Minibinder mutations against 5-carboxymethyl-2-hydroxymuconate isomerase

The target is 5-carboxymethyl-2-hydroxymuconate isomerase, an enzyme from Alphaproteobacteria. Its site consists of two helical stretches and the loops beside them.

Target sequence, possibly one domain of the protein: MPQADLYVTADQNIPGAEMLAAIEDVIAGFDSGAGACKGRLHVIEVYHHSHVLLRLSMLPKDYRDGDYAKELGKRLAEAIRPCGVSPCAMGVNITFDLVNYTSTPL

Starting binder sequence: HSRMERIQQIIRDYQQRAREILERAGRMFEFAVKNQVRILMRNLRERGGGEGARQAIREFQRNIREFLEALPEMLDVRMMTLFESFMRQLAAQ

Computed backbone of the complex, before any changes:
């Protein structure tokens, strides 16, 4: 179950629920084995340069290699657009490190 | 489930997710406009009259135009990714 953390500097604004849904849509369509992504938005009050960063943590699988991360990252970067000032950097960082994750329904 | 029932469910799921993407795009555009109005109003207050106000209006217009130009591409990546998933699911039947 992918974990998405979307960081946005406070001089940008982003429609959080809709953007998190877009991130989930891209992941689910790209990889049927991913399951439901849990996403969250972080507004960054202290920064030097305007930016958006998506950090995506996924369970490692044999097919989740460098080419997989490159293509998924490209699609995620294309799907995300802040509604703020220019210039604004955009980065996507995908890691396959979600190996010791415990999930409990509440 | 029969193969026909599985195909029918795959089609229904695709149709529902495509509809959701389009509905969210409308909310994203509404949000973008509201946010740009907020930025414009702040800039009008802070920059004073005359040229400051004209510049704030030009920035507002540019930012809205840029968002409208980007929106089809943002939608395209989501819709094409969904369609690829749909095609893979059908091919597996």
């Amino acid at each position: 179950m992918p974990q998405a953390d979307l960081y946005v500097t406070a001089d940008q604004n982003i429609p959080g629920a809709e953007m998190l849904a877009a991130i989930e849509d891209v992941i689910a369509g790209f990889d049927s084995g991913a399951g439901a992504c849990k996403g969250r938005l972080h507004v960054i009050e202290v920064y030097h340069h305007s930016h958006v960063l998506l950090r995506l943590s996924m369970l490692p699988k044999d097919y989740r290699d460098g080419d997989y991360a490159k293509e998924l990252g490209k699609r995620l970067a294309e799907a995300i657009r802040p509604c703020g000032v220019s210039p604004c950097a955009m980065g996507v960082n995908i890691t396959f490190d979600l190996v010791n994750y415990t999930s409990t329904p509440l | 489930h029969s193969r026909m029932e599985r195909i029918q469910q795959i089609i229904r799921d695709y149709q529902q997710r495509a509809r959701e993407i389009l509905e969210r795009a409308g909310r994203m555009f509404e949000f973008a406009v509201k946010n740009q109005v907020r930025i414009l109003m702040r800039n009008l207050r802070e920059r004073g009259g005359g040229e400051g106000a004209r510049q704030a209006i030009r920035e507002f217009q540019r930012n809205i135009r840029e968002f409208l130009e980007a929106l089809p591409e943002m939608l395209d990546v989501r819709m094409m990714t969904l369609f690829e998933s749909f095609m893979r699911q059908l091919a597996a039947q």

The site's residues lie between N13 and D31 and between R75 and S86 of the target. The 93-residue minibinder faces them with its first and second helices. All structures and outcomes here are a structural model's predictions, plausible but untested by experiment.

Each design adds one mutation to the working design, which is the best so far and initially the starting binder.

Q: Is there any binding penalty from L71F?

A: None; the model predicts a bonus. Neither leucine nor phenylalanine at this second-helix position keeps in touch with the target, so the contacts do not explain the gain. L71F joins the working design.

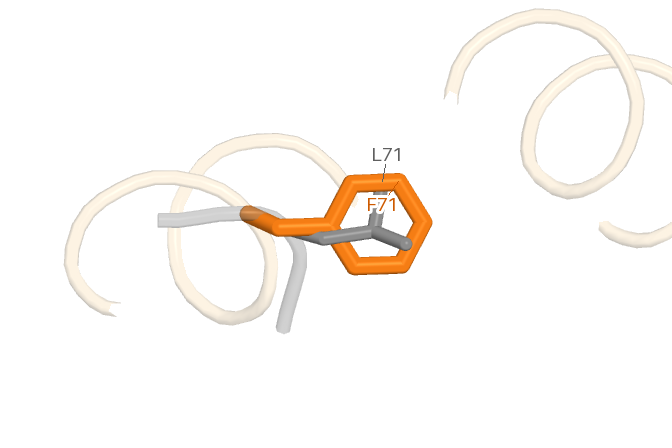
L71F, with the old side chain gray and the new one orange; target residues, blue in the close-ups, are too distant to appear here. These views use one predicted model apiece and draw its polar contacts as dashes; the text follows the consensus of the predictions, so the two can differ.

Q: How would you describe the impact of A32W on binding?

A: Negligible, by the model's estimate. This first-helix alanine rests against target C83, and tryptophan does the same, finding no new partner despite its bulk. Binder Q36 loses its hydrogen bond to the backbone of target G84. The working design keeps alanine.

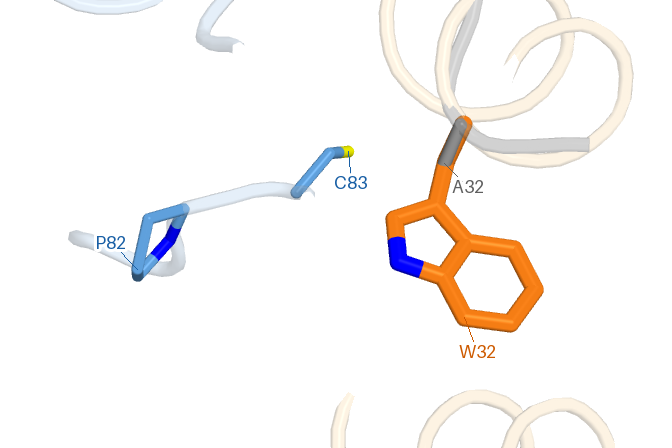
A32W beside target P82 and C83.

Q: If E30V were adopted, would it be worth keeping for binding?

A: Not especially; predicted binding barely changes. Neither glutamate nor valine makes a lasting target contact from this spot on the first helix, which may be why removing the charge matters so little. E30 stays.

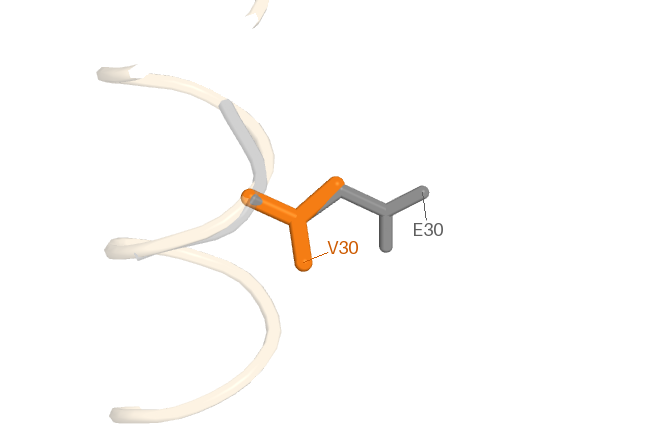
E30V, with no target residue near enough to draw.

Q: Does E66S carry a binding penalty?

A: None is predicted, and no bonus either. On the second helix, E66 hydrogen-bonds to target S86, a link the shorter serine loses. Meanwhile binder R78 gains a salt bridge with target D25, possibly offsetting the loss. The mutation is set aside.

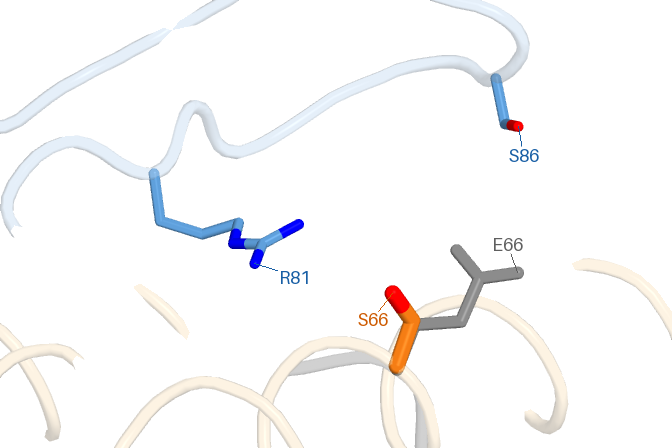
E66S beside target R81 and S86.

Q: What is the impact of M28R on binding?

A: Strongly negative, the model suggests. M28, on the first helix, nestles against target E18 and M19. The arginine design cannot be placed reliably on the target, so its contacts are unknown. A charged group may be hard to accommodate where the nonpolar methionine fits. M28 stays.

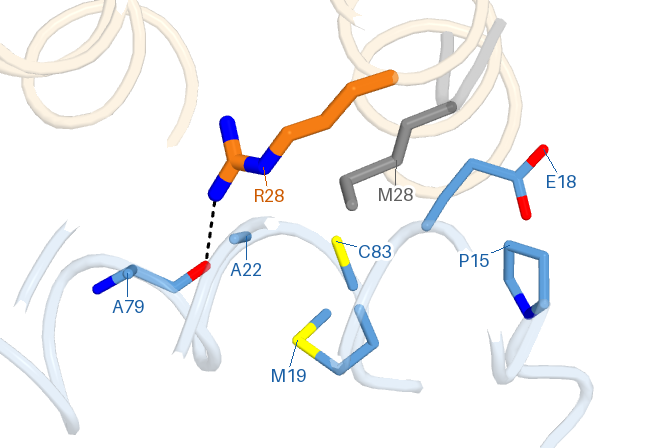
M28R among target P15, E18, M19, A22, A79 and C83.

Q: Would E84W be worth keeping for binding purposes?

A: No, predicted binding declines sharply. E84, on the second helix, forms a salt bridge with target R75, whereas the tryptophan design has no dependable bound arrangement. The lost charge, the added bulk or both could be responsible. The mutation is dropped.

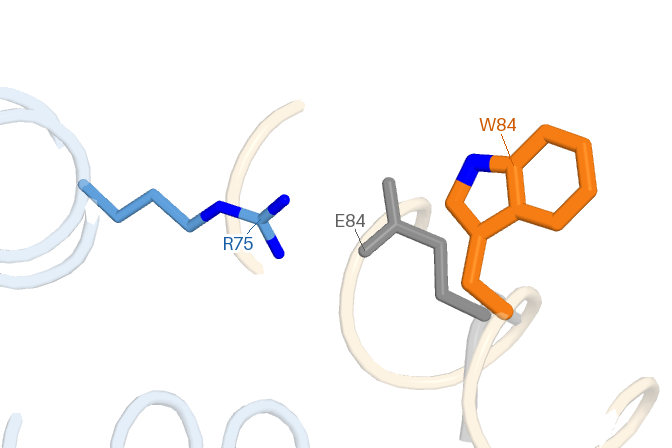
E84W beside target R75.

Q: Is there any binding penalty from E84D?

A: Yes, a predicted penalty, though smaller than with tryptophan. Aspartate keeps the salt bridge to target R75 but is one carbon shorter. Charge alone therefore seems insufficient, and glutamate's reach may give the pair better geometry. The working design retains E84.

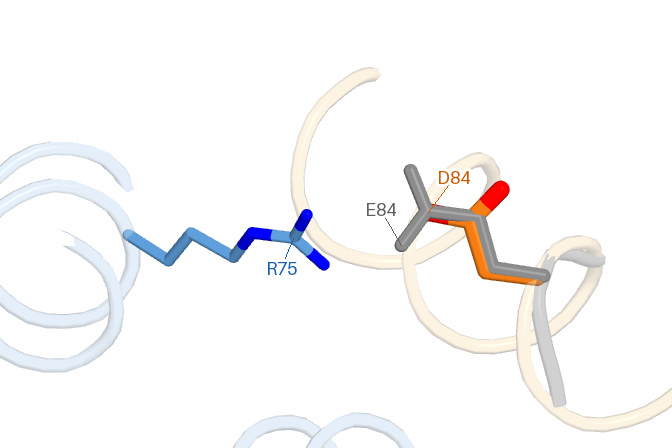
E84D beside target R75.

Q: How would you describe the effect of I21K on binding?

A: Very negative, in the model. I21, on the first helix, only grazes target D25, and the lysine design yields no trustworthy complex. So light a contact does not explain the drop; perhaps isoleucine supports the binder's own fold. I21 stays.

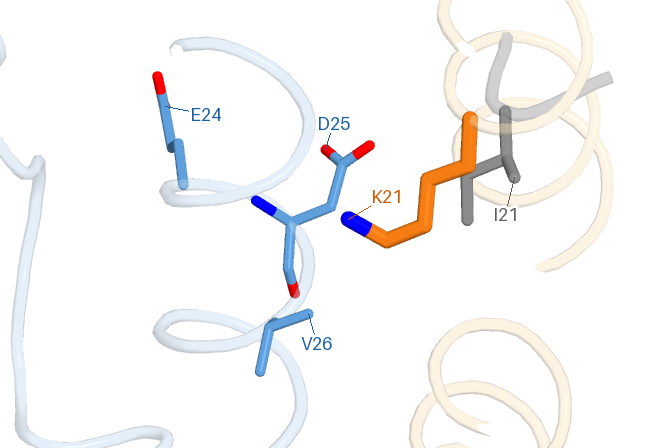
I21K laid onto the earlier design's pose, with target E24, D25 and V26.

Q: If I39E were adopted, would it earn its place?

A: Not especially; computed binding is about the same. This first-helix isoleucine brushes target V85, while glutamate finds no steady partner. Binder F31 and N35 lose their contacts with target C83. However, N35 gains a hydrogen bond to the backbone of target N13, and binder R78 gains a salt bridge with target D25 and packing against target A79. These shifts may cancel out, and I39 is retained.

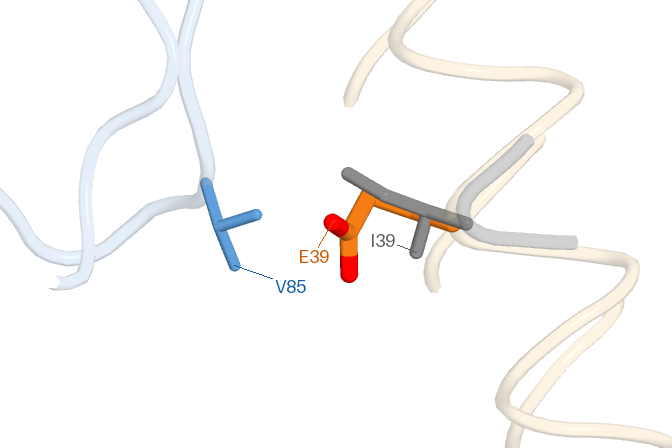
I39E beside target V85.

Q: Does Q36R cost anything in binding?

A: No; it brings a predicted bonus. Q36, on the first helix, hydrogen-bonds to the backbone of target G84. Arginine keeps that bond, adds another to the backbone of target P82 and lies against target V85. Its length and multiple hydrogen-bond donors plausibly suit the backbone carbonyls where the target's helix gives way to a loop.

Elsewhere, binder F67 and A70 settle against target P82, and binder N35 bonds to the backbone of target N13. Binder M28 loses touch with target M19, as do binder F31 and A32 with target C83. Q36R joins L71F in the working design.

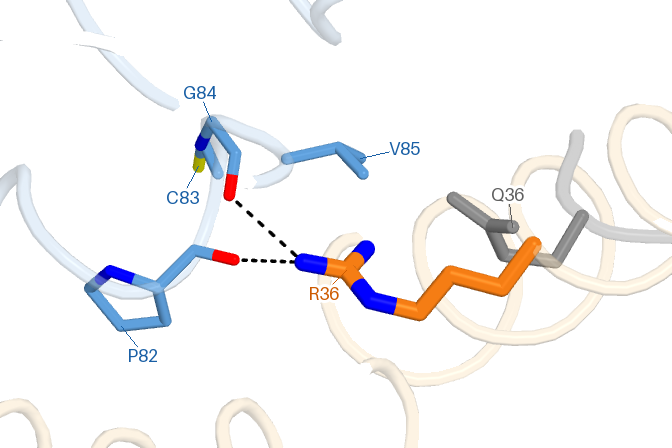
Q36R with target P82, C83, G84 and V85.

Q: What impact does V77E have on binding?

A: A severely negative one is expected. V77, on the second helix, sits against target R75, E78 and A79. The model cannot settle on a placement for the glutamate design. A likely difficulty is forcing a negative charge into a snug space next to target E78. V77 stays.

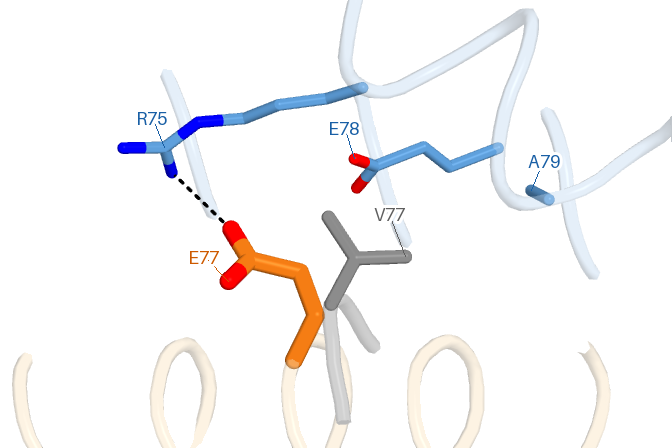
V77E with target R75, E78 and A79.

Q: Would F67D be worth keeping for binding?

A: No, modelled binding declines with it. The ring of F67, on the second helix, rests on target P82, while aspartate only skims target G84. Binder R36 now leans on G84 but loses its bond to the P82 backbone. Binder N35 also loses its bond to the backbone of target N13, and binder I39 parts from target V85. Nonpolar packing on the proline seems to steady this region, and F67 is retained.

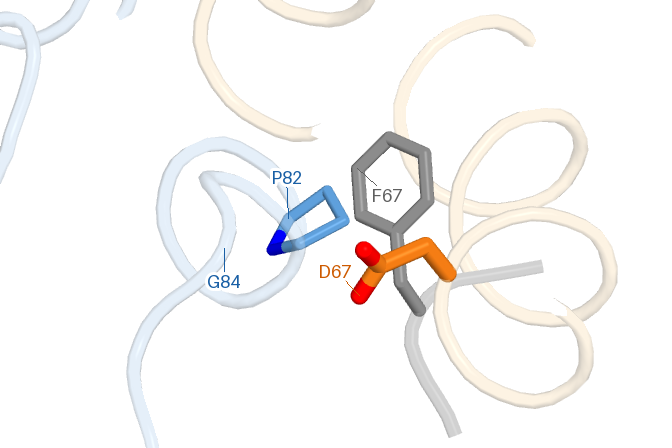
F67D beside target P82 and G84.

Q: Is there any binding penalty from T81Q?

A: Yes, a large one is predicted. Binder T81, on the second helix, tucks against target V26, G29 and F30 and hydrogen-bonds to target R75. How the glutamine design would sit is uncertain. Threonine offers both a methyl and a hydroxyl in little space, and glutamine is probably too long to do the same jobs. T81 stays.

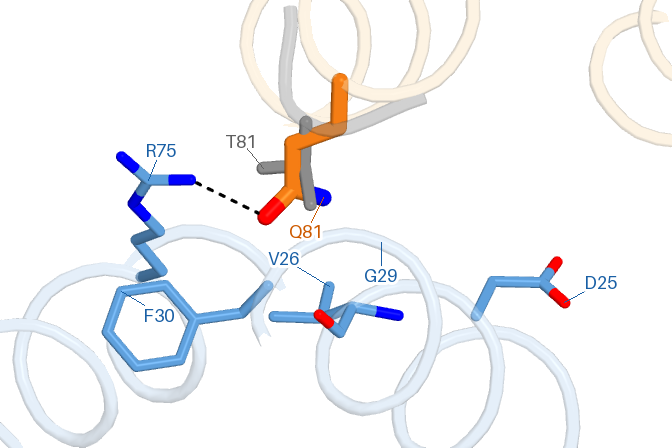
T81Q among target D25, V26, G29, F30 and R75.

Q: How would you describe the impact of E73R on binding?

A: Positive, according to the model. E73, on the second helix, has no persistent target contact, and arginine makes only glancing contact with target E78. Swapping a negative charge for a positive one near that glutamate may help, although no salt bridge appears. E73R enters the working design.

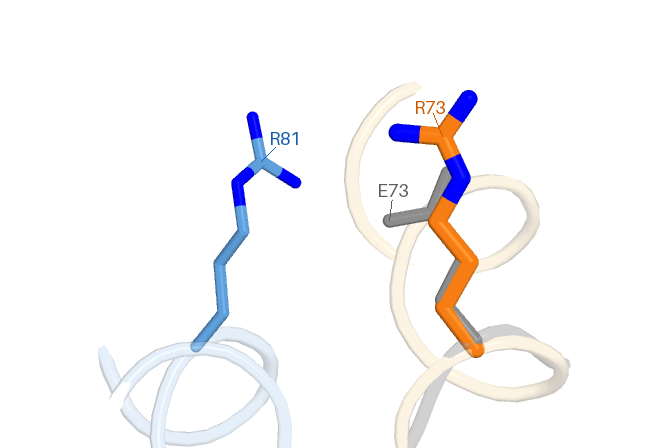
E73R beside target R81.

Q: If R17K were adopted, would it be worth keeping?

A: Not especially; expected binding hardly moves. The mutation preserves the positive charge at this first-helix position, and neither side chain engages the target steadily. R17 stays.

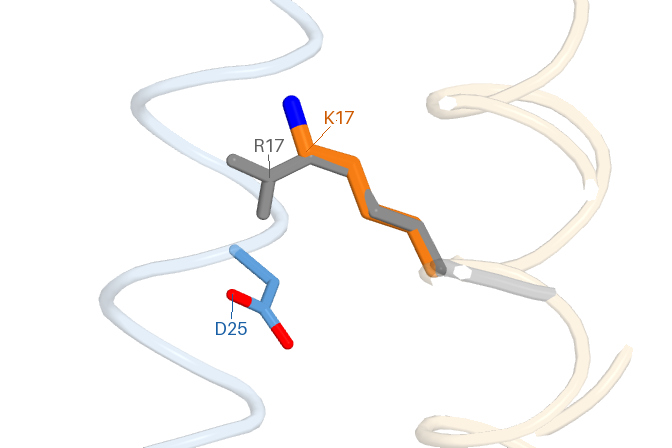
R17K beside target D25.

Q: Does V77Y bring a binding penalty?

A: Yes, the model predicts one, though milder than for V77E. Tyrosine keeps valine's contacts with target R75 and E78 but trades target A79 for K74, while binder M74 gains contact with target E78. The ring may be too large for the space valine fills, yet easier to tolerate than a charge. The working design keeps V77.

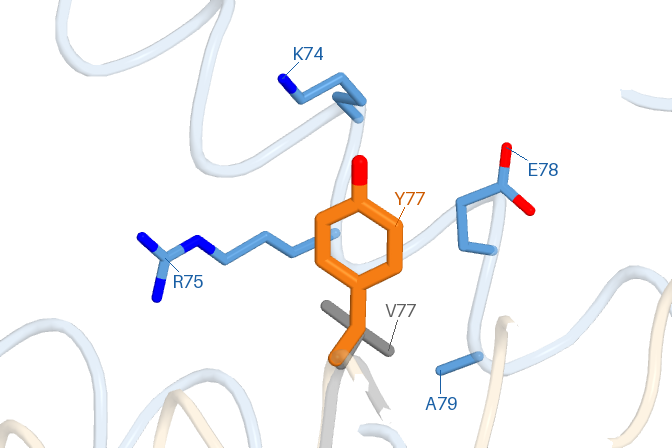
V77Y with target K74, R75, E78 and A79.

The best design overall carries Q36R, L71F and E73R. Its predicted binding is far better than the starting binder's, and its interface is modelled with confidence.

Final binder sequence: HSRMERIQQIIRDYQQRAREILERAGRMFEFAVKNRVRILMRNLRERGGGEGARQAIREFQRNIREFLEAFPRMLDVRMMTLFESFMRQLAAQ

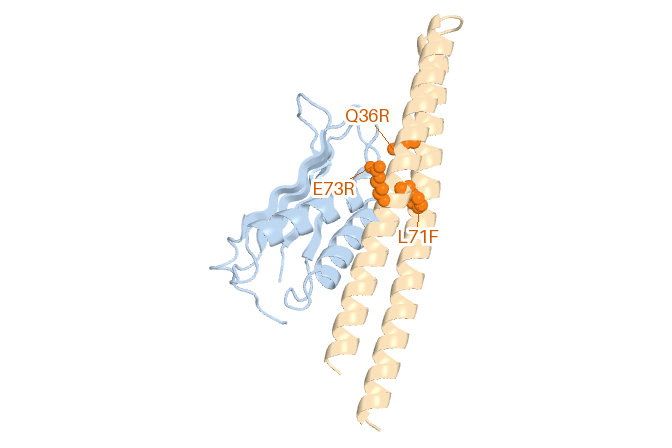
The whole final complex, with the target pale blue, the binder pale orange and the side chains that differ from the start as orange spheres.

What does this target want from a binder? Around target R75, the predictions favor closely fitted side chains on the binder's second helix: a compact, nonpolar valine at 77, a threonine at 81 that both packs and hydrogen-bonds, and a glutamate at 84 for the salt bridge. Around target P82 and the following loop, they favor a binder arginine at 36 to bond with the backbone and a phenylalanine at 67 to cover the proline.

They also favor binder M28 against target E18 and binder R73 near target E78, along with binder I21 and F71 for reasons the contacts leave open. Binder positions 17, 30, 32, 39 and 66 tolerate the mutations tried, without clear benefit. The predictions argue against the charged replacements tried at nonpolar positions 21, 28, 67 and 77, against larger side chains at 77 and 81, and against either a shorter acid or a bulky aromatic at 84.